Side-chain replacements in a minibinder against a DUF4411 family protein

The binder covers a surface made of helices and loops on a DUF4411 family protein from a Flavobacteriales bacterium. Hydrophobic side chains occupy the middle of this surface, with an acidic rim on one side and a loop of mixed polar and nonpolar residues on the other. None of these binders has been made or assayed, so all structures and outcomes are computed.

Target sequence: MSLFREQEPVYAFDSDALITLERYYGDMAVFDALWNDLVWLAKVDRLKVIDFVFQELVDDYKGNSLIKSWLIKHRKLCYWETGEQAMLLSQRVIRENLNSGFLKHQKVVGERDEADPFLIGNAAVEKFLIVTKEKSTVSNKLPQVAHKYGAHSIGIADFLKERGFKLQRG

Starting binder: MSEKLKELIKRLPRLIDQLINLLIDFANDKSKNKEIYIKYTIAIVKWLIRMIKKTIKKIEKRLKE

The 65-residue binder has two helices joined by a loop. Its second helix lays Tyr40, Ala43, Ile44 and Trp47 across the target's Phe52, Met87, Ile94 and Phe118, while its first offers Arg11, Arg14 and Gln18 to the target's Glu84. Each mutant is made from the best design so far, initially this one.

Mutant 1. Against the target, A43V with K54Q makes for an essentially unchanged binder in the prediction, and neither is kept. On the second helix, Val43 reaches the target's Phe52 as well as the Phe118 that alanine touches. Gln54 trades lysine's salt bridge to the target's Glu81 for a hydrogen bond. A small gain may offset a small loss, or neither may matter much.

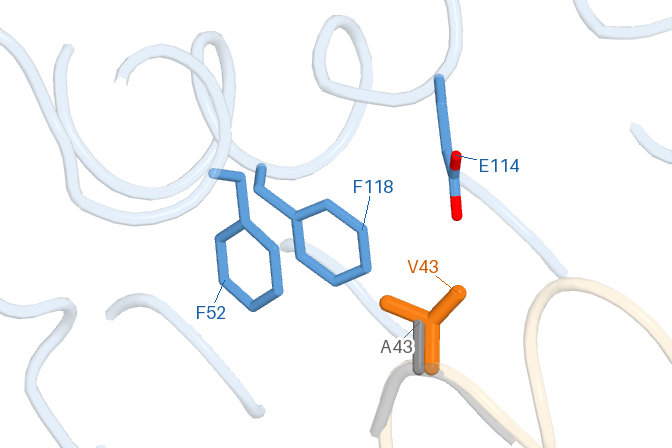
A43V beside the target's Phe52, Glu114 and Phe118, with the old side chain gray, the new one orange and target residues blue. Dashes in these pictures mark polar contacts in a single prediction; the discussion ignores those that don't recur across predictions.

Mutant 2. The binder bearing I36V and K39R is predicted to perform like the starting design, which stays. Both positions face the target's loop. The shorter Val36 lets go of the target's Leu98 but forms a backbone hydrogen bond with its His105. Arg39 keeps lysine's bond to the target's Lys104 backbone and adds a salt bridge to its Glu114. Binder Asn33 loses its hydrogen bonds, so contacts seem mostly to be redistributed.

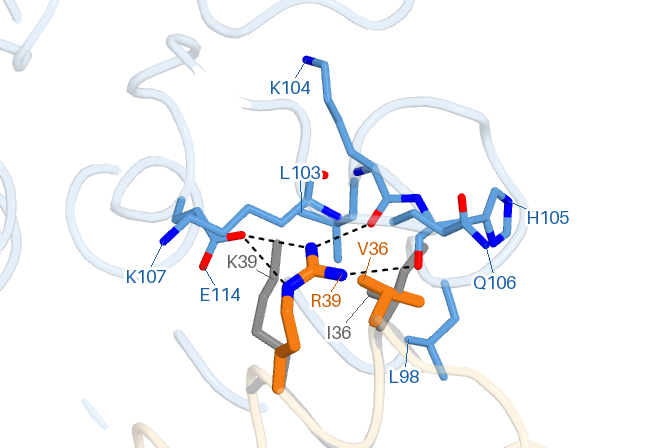
I36V and K39R with the target's Leu98, Lys104, His105 and Glu114.

Mutant 3. With E35Y, I36Y, Y37A and Y40F, modelled binding comes out weaker than for the best design so far. Tyr35 finds no lasting partner, Tyr36 gives up the target's Leu98 and His105, and Ala37 only grazes Leu98. Phe40 keeps tyrosine's nonpolar contacts but lacks the hydroxyl to bond with the target's Glu114 backbone. Thinner cover over Leu98 may contribute, though no single replacement can be blamed.

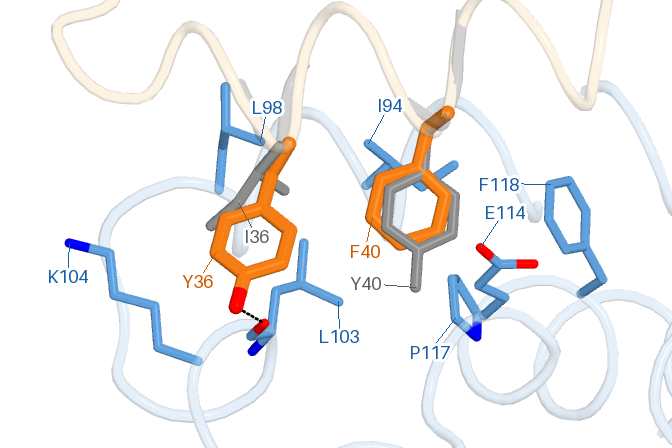
Y40F and I36Y among the target's Leu98, Leu103, Glu114 and Phe118.

Mutant 4. Predicted affinity for the mutant with L15M, Q18L, Y40Q and A43G goes down sharply. No reliable bound arrangement emerges, so only the old contacts can guide an explanation. Leu18 cannot make glutamine's hydrogen bond to the target's Glu84, and Gln40 removes a ring lying against its Ile94, Leu103, Pro117 and Phe118. Gly43 may also loosen the second helix, since glycine favors flexible backbones.

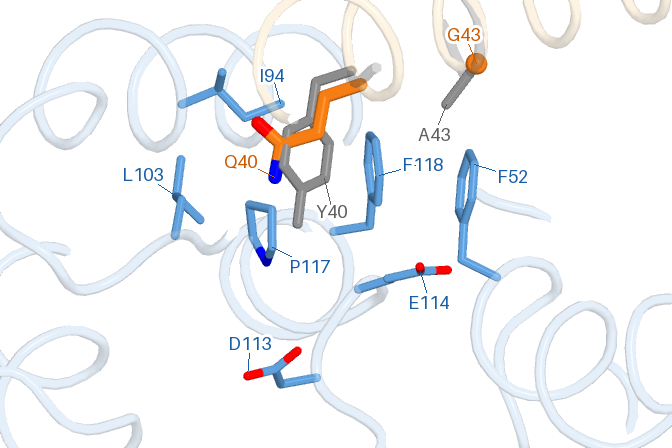
Y40Q and A43G, laid onto the earlier design's pose, near the target's Ile94, Leu103 and Phe118.

Mutant 5. Computationally, the binder carrying I36L and K39M binds comparably to the starting design, and the pair is set aside. Leu36 holds the target's Leu98 and Leu103 but releases its Lys104 and His105. Met39 rests against the target's Glu114 and gives up lysine's backbone hydrogen bond, which suggests that this bond is dispensable here.

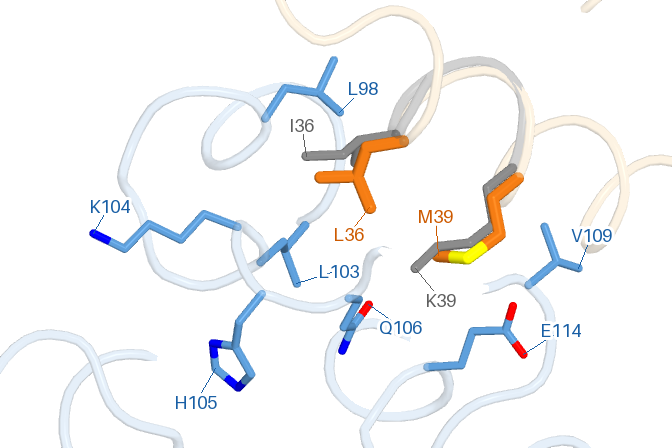
I36L and K39M near the target's Leu98, Leu103, Lys104 and Glu114.

Mutant 6. In terms of binding the target, R11K with S31N is expected to make the binder superior to the best design so far, and both are carried forward. In the binder's loop, Asn31 settles against the target's Leu98, which serine only brushes. Lys11 loses arginine's salt bridge to the target's Glu84, although binder Arg14 still supplies one. Better seating of the loop is plausible, but with other loop bonds lost as well, the contacts do not clearly explain the gain.

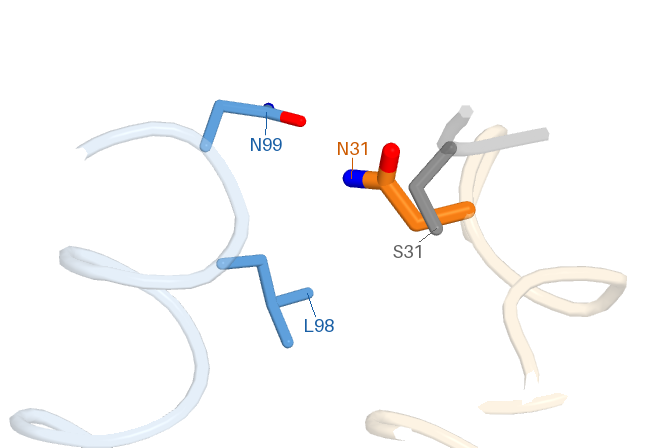
S31N beside the target's Leu98 and Asn99.

Mutant 7. Against the target, K11L, I20G, Y37H and I44E make for a far worse binder by prediction. Glu44 hydrogen-bonds to the target's Gln91 but abandons isoleucine's contacts with its Met87 and Phe118, putting a charge where it is probably costly to shed water. His37 still touches the target's Leu98. Gly20, away from the interface, may destabilize the first helix, where Leu11 finds no partner and Arg14 and Gln18 lose the target's Glu84.

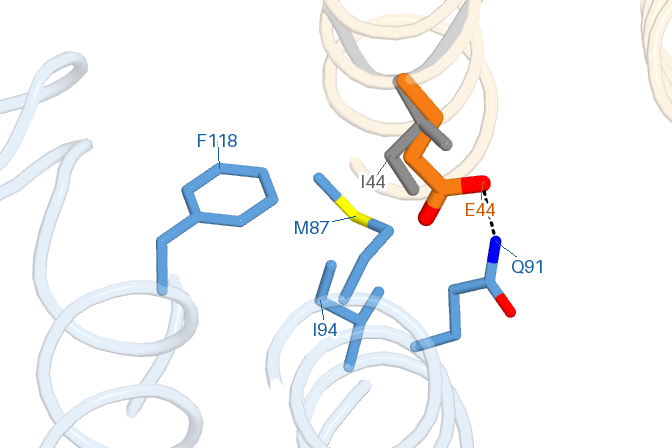
I44E among the target's Met87, Gln91, Ile94 and Phe118.

Mutant 8. The binder bearing L22A, E35D, I36L and L48Y is predicted to outperform the best design so far, and all four are kept. Leu48 has no lasting target contact, whereas Tyr48 lies on the target's Met87 and hydrogen-bonds to its Gln91, a natural use for a ring with a polar tip. Leu36 moves from the target's His105 to its Leu98, Leu103 and Lys104, while Ala22 and Asp35 only skim the surface. On the first helix, Gln18 now touches the target's Leu88 and Asp25 pairs with its Arg95. Tyr48 is an attractive explanation, but the credit belongs to the group.

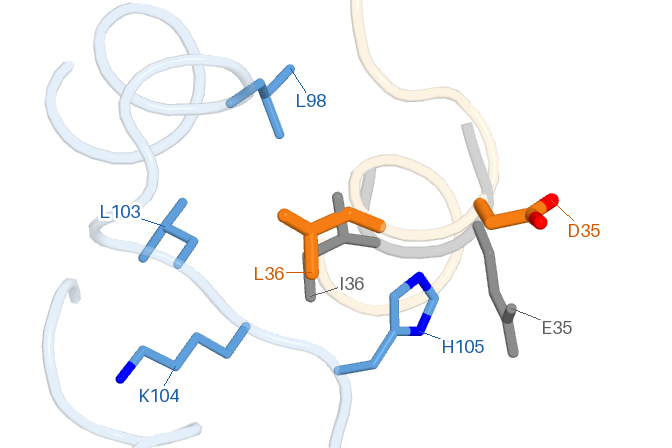
I36L and E35D beside the target's Leu98, Leu103, Lys104 and His105.

Mutant 9. With D35S, L36M, Y40R and I44V, computed binding comes out about equal to that of mutant 8, which remains the best design so far. Arg40 loses the ring's contacts with the target's Leu103, Pro117 and Phe118, but stays on its Ile94 and gains a salt bridge to its Asp113, perhaps in compensation. Val44 keeps isoleucine's partners. Met36 touches only the target's Leu103, and Ser35 has no regular partner.

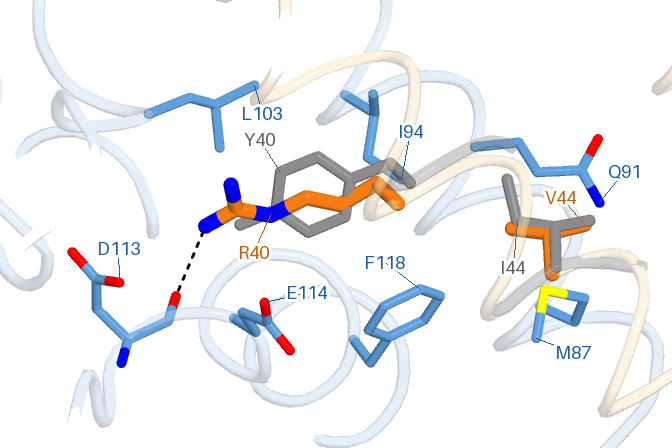
Y40R and I44V with the target's Met87, Ile94, Asp113 and Phe118.

Mutant 10. Predicted affinity for the mutant with D25E, K32P, Y37H and A43M stays about the same, and none is adopted. Glu25 preserves the salt bridge to the target's Arg95. Met43 extends from the target's Phe118 to its Phe52 and Glu114. Meanwhile Pro32 gives up lysine's hold on the target's Arg95 and Leu98, and His37 keeps only Leu98, so gains and losses may cancel.

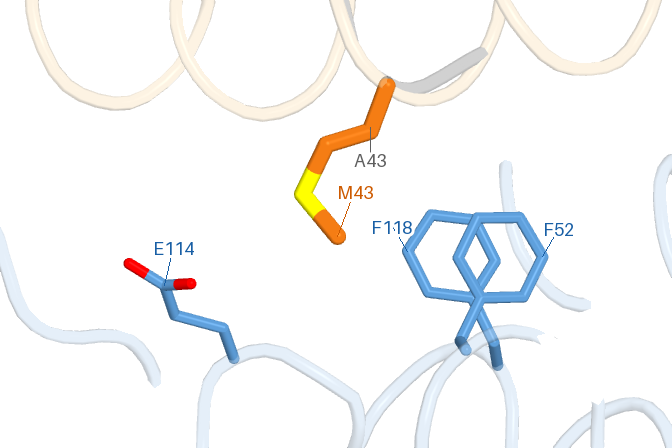
A43M beside the target's Phe52, Glu114 and Phe118.

Mutant 11. Computationally, the binder carrying D25E, K32F, A43F and I44W binds unfavorably compared with the best design so far. Glu25 again pairs with the target's Arg95, but Phe32 loses lysine's contacts. Phe43 touches the target's Glu114 and Phe118, while Trp44 loses Phe118 and binder Trp47 loses its hydrogen bond to the target's Asp51. Two large neighboring rings may crowd the center of the interface.

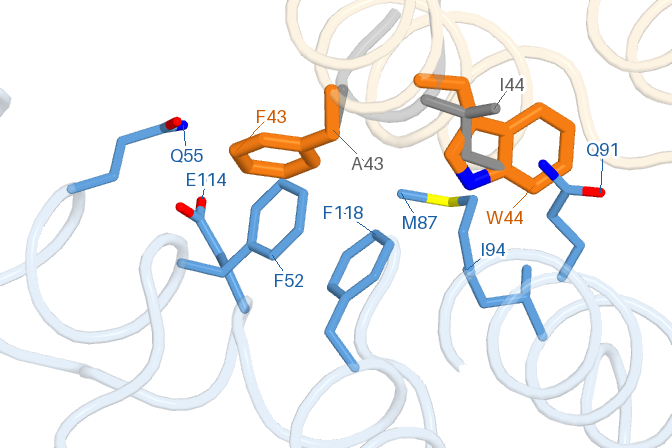
I44W and A43F among the target's Phe52, Met87, Gln91 and Phe118.

Mutant 12. In terms of binding the target, D35N with Y37F is expected to make the binder inferior to the best design so far. Asn35 loses a faint contact with the target's His105, and binder Lys39 loses its salt bridge to the target's Glu114. Phe37 keeps the target's Leu98 but not its Ile94 or Arg95. His37 gives up the same contacts in mutant 10 with no net cost, so they alone do not explain the result. A polar group on the ring may matter.

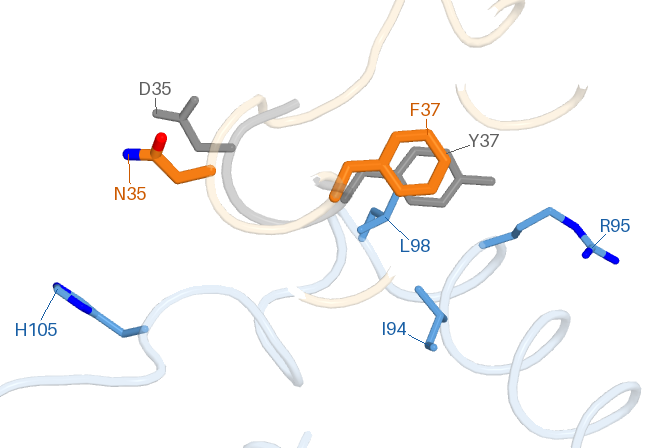
Y37F and D35N near the target's Ile94, Arg95, Leu98 and His105.

Mutant 13. Against the target, Q18E, A22K, K39Q and Y48M make for a worse binder in the model. Glu18 puts a negative charge beside the target's Glu84, where glutamine offers a hydrogen bond. Met48 loses tyrosine's contacts with the target's Met87 and Gln91, and binder Asp25 parts from the target's Arg95. Lys22 bonds to Gln91, and Gln39 trades the target's Glu114 for its His105 and Gln106, but these additions apparently fall short.

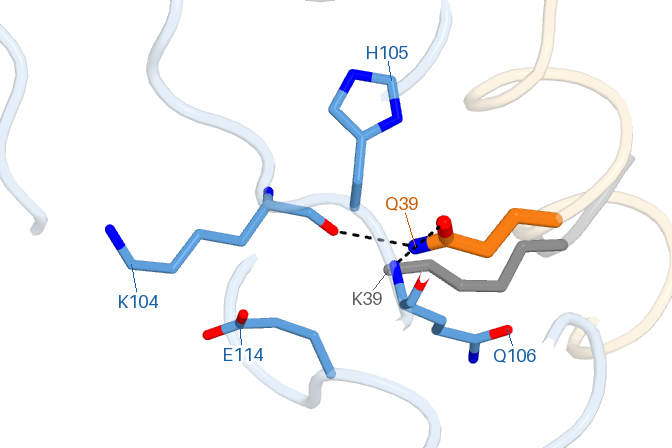
K39Q with the target's Lys104, His105, Gln106 and Glu114.

Mutant 14. The binder bearing N33D and D35E is predicted to perform like the best design so far, and neither is retained. Asp33, in the binder's loop, loses the backbone hydrogen bond to the target's Asn99, but binder Lys34 picks up that partner. Glu35 makes no lasting contact where aspartate makes only a marginal one. This edge seems able to rearrange at little cost.

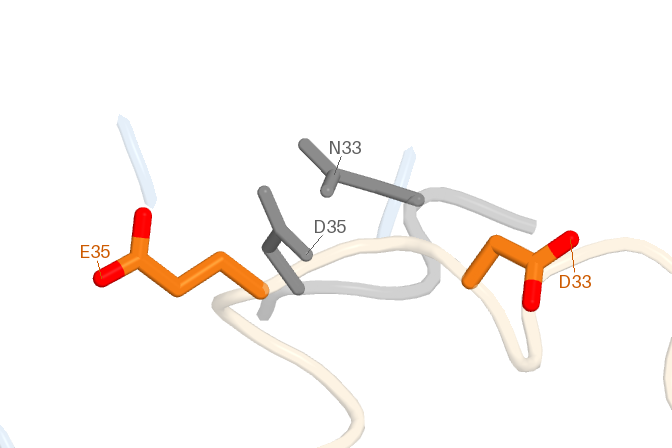
N33D and D35E, with the old binder laid onto the new pose and no target residue close enough to draw.

Mutant 15. With R14K and Y48H, predicted binding comes out weaker than for the best design so far. Lys14 preserves the salt bridge to the target's Glu84, whereas the shorter His48 scarcely reaches its Met87 and Gln91. The first helix also loses packing at Leu15, Gln18 and Asp25. Together with mutant 13, this points toward a need for tyrosine's reach at position 48, though neither mutant isolates it.

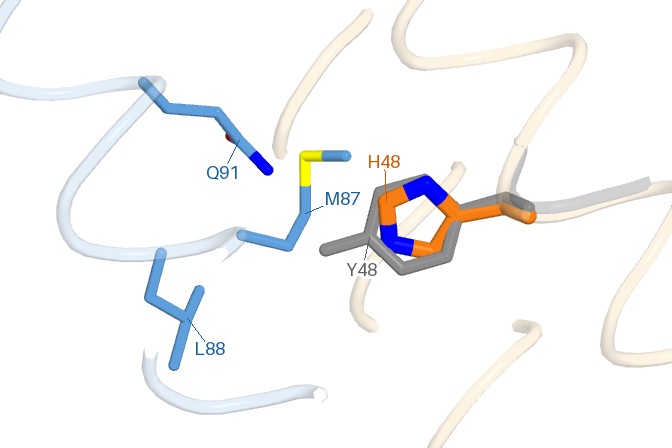
Y48H beside the target's Met87, Leu88 and Gln91.

Mutant 16. Predicted affinity for the mutant with L15R and N33V goes down steeply. Arg15 loses leucine's contact with the target's Glu84 and forms no salt bridge despite its charge. Val33 loses the backbone bond to the target's Asn99, a loss tolerated in mutant 14. The contacts hardly account for so large a drop. Leu15 may help seat the first helix, or valine may suit the loop's shape poorly.

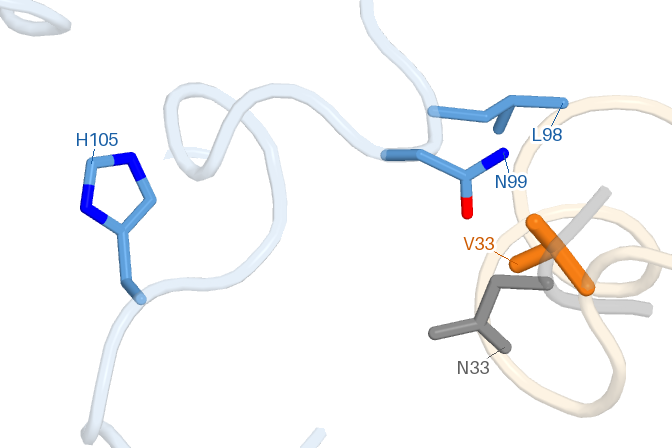
N33V near the target's Leu98, Asn99 and His105.

The best design overall is mutant 8, which carries R11K, L22A, S31N, E35D, I36L and L48Y. It is predicted to bind far better than the starting design, with a confidently modelled interface.

Final binder: MSEKLKELIKKLPRLIDQLINALIDFANDKNKNKDLYIKYTIAIVKWYIRMIKKTIKKIEKRLKE

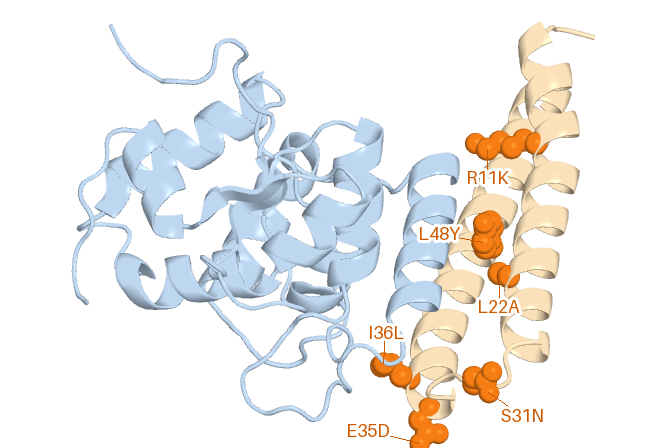
The final complex, with the target pale blue, the binder pale orange and side chains that differ from the start as orange spheres.

For this target, the predictions favor a largely hydrophobic second helix with polar groups at its margins. Binder Trp47, never varied, spans the target's Phe52 and Met87. Position 44 suits isoleucine or valine, position 43 accepts alanine, valine or methionine, and position 48 favors tyrosine over the target's Met87 and Gln91. Tyr40 covers the target's Ile94 and Phe118, though arginine reaching its Asp113 is tolerated. An aliphatic residue at 36 and tyrosine at 37 cover the target's Leu98, while positions 35 and 39 appear more flexible.

Around this core, the predictions favor keeping binder Arg14, Leu15 and Gln18 at the target's Glu84, an acid at 25 facing its Arg95, Asn31 beside its Asn99, and Arg50 and Lys54 along its Asp51 and Glu81. They argue against acids at 18 or 44, paired large rings at 43 and 44, glycine within the helices and replacing Leu15. Each of these cautions is an inference from mutants with several replacements.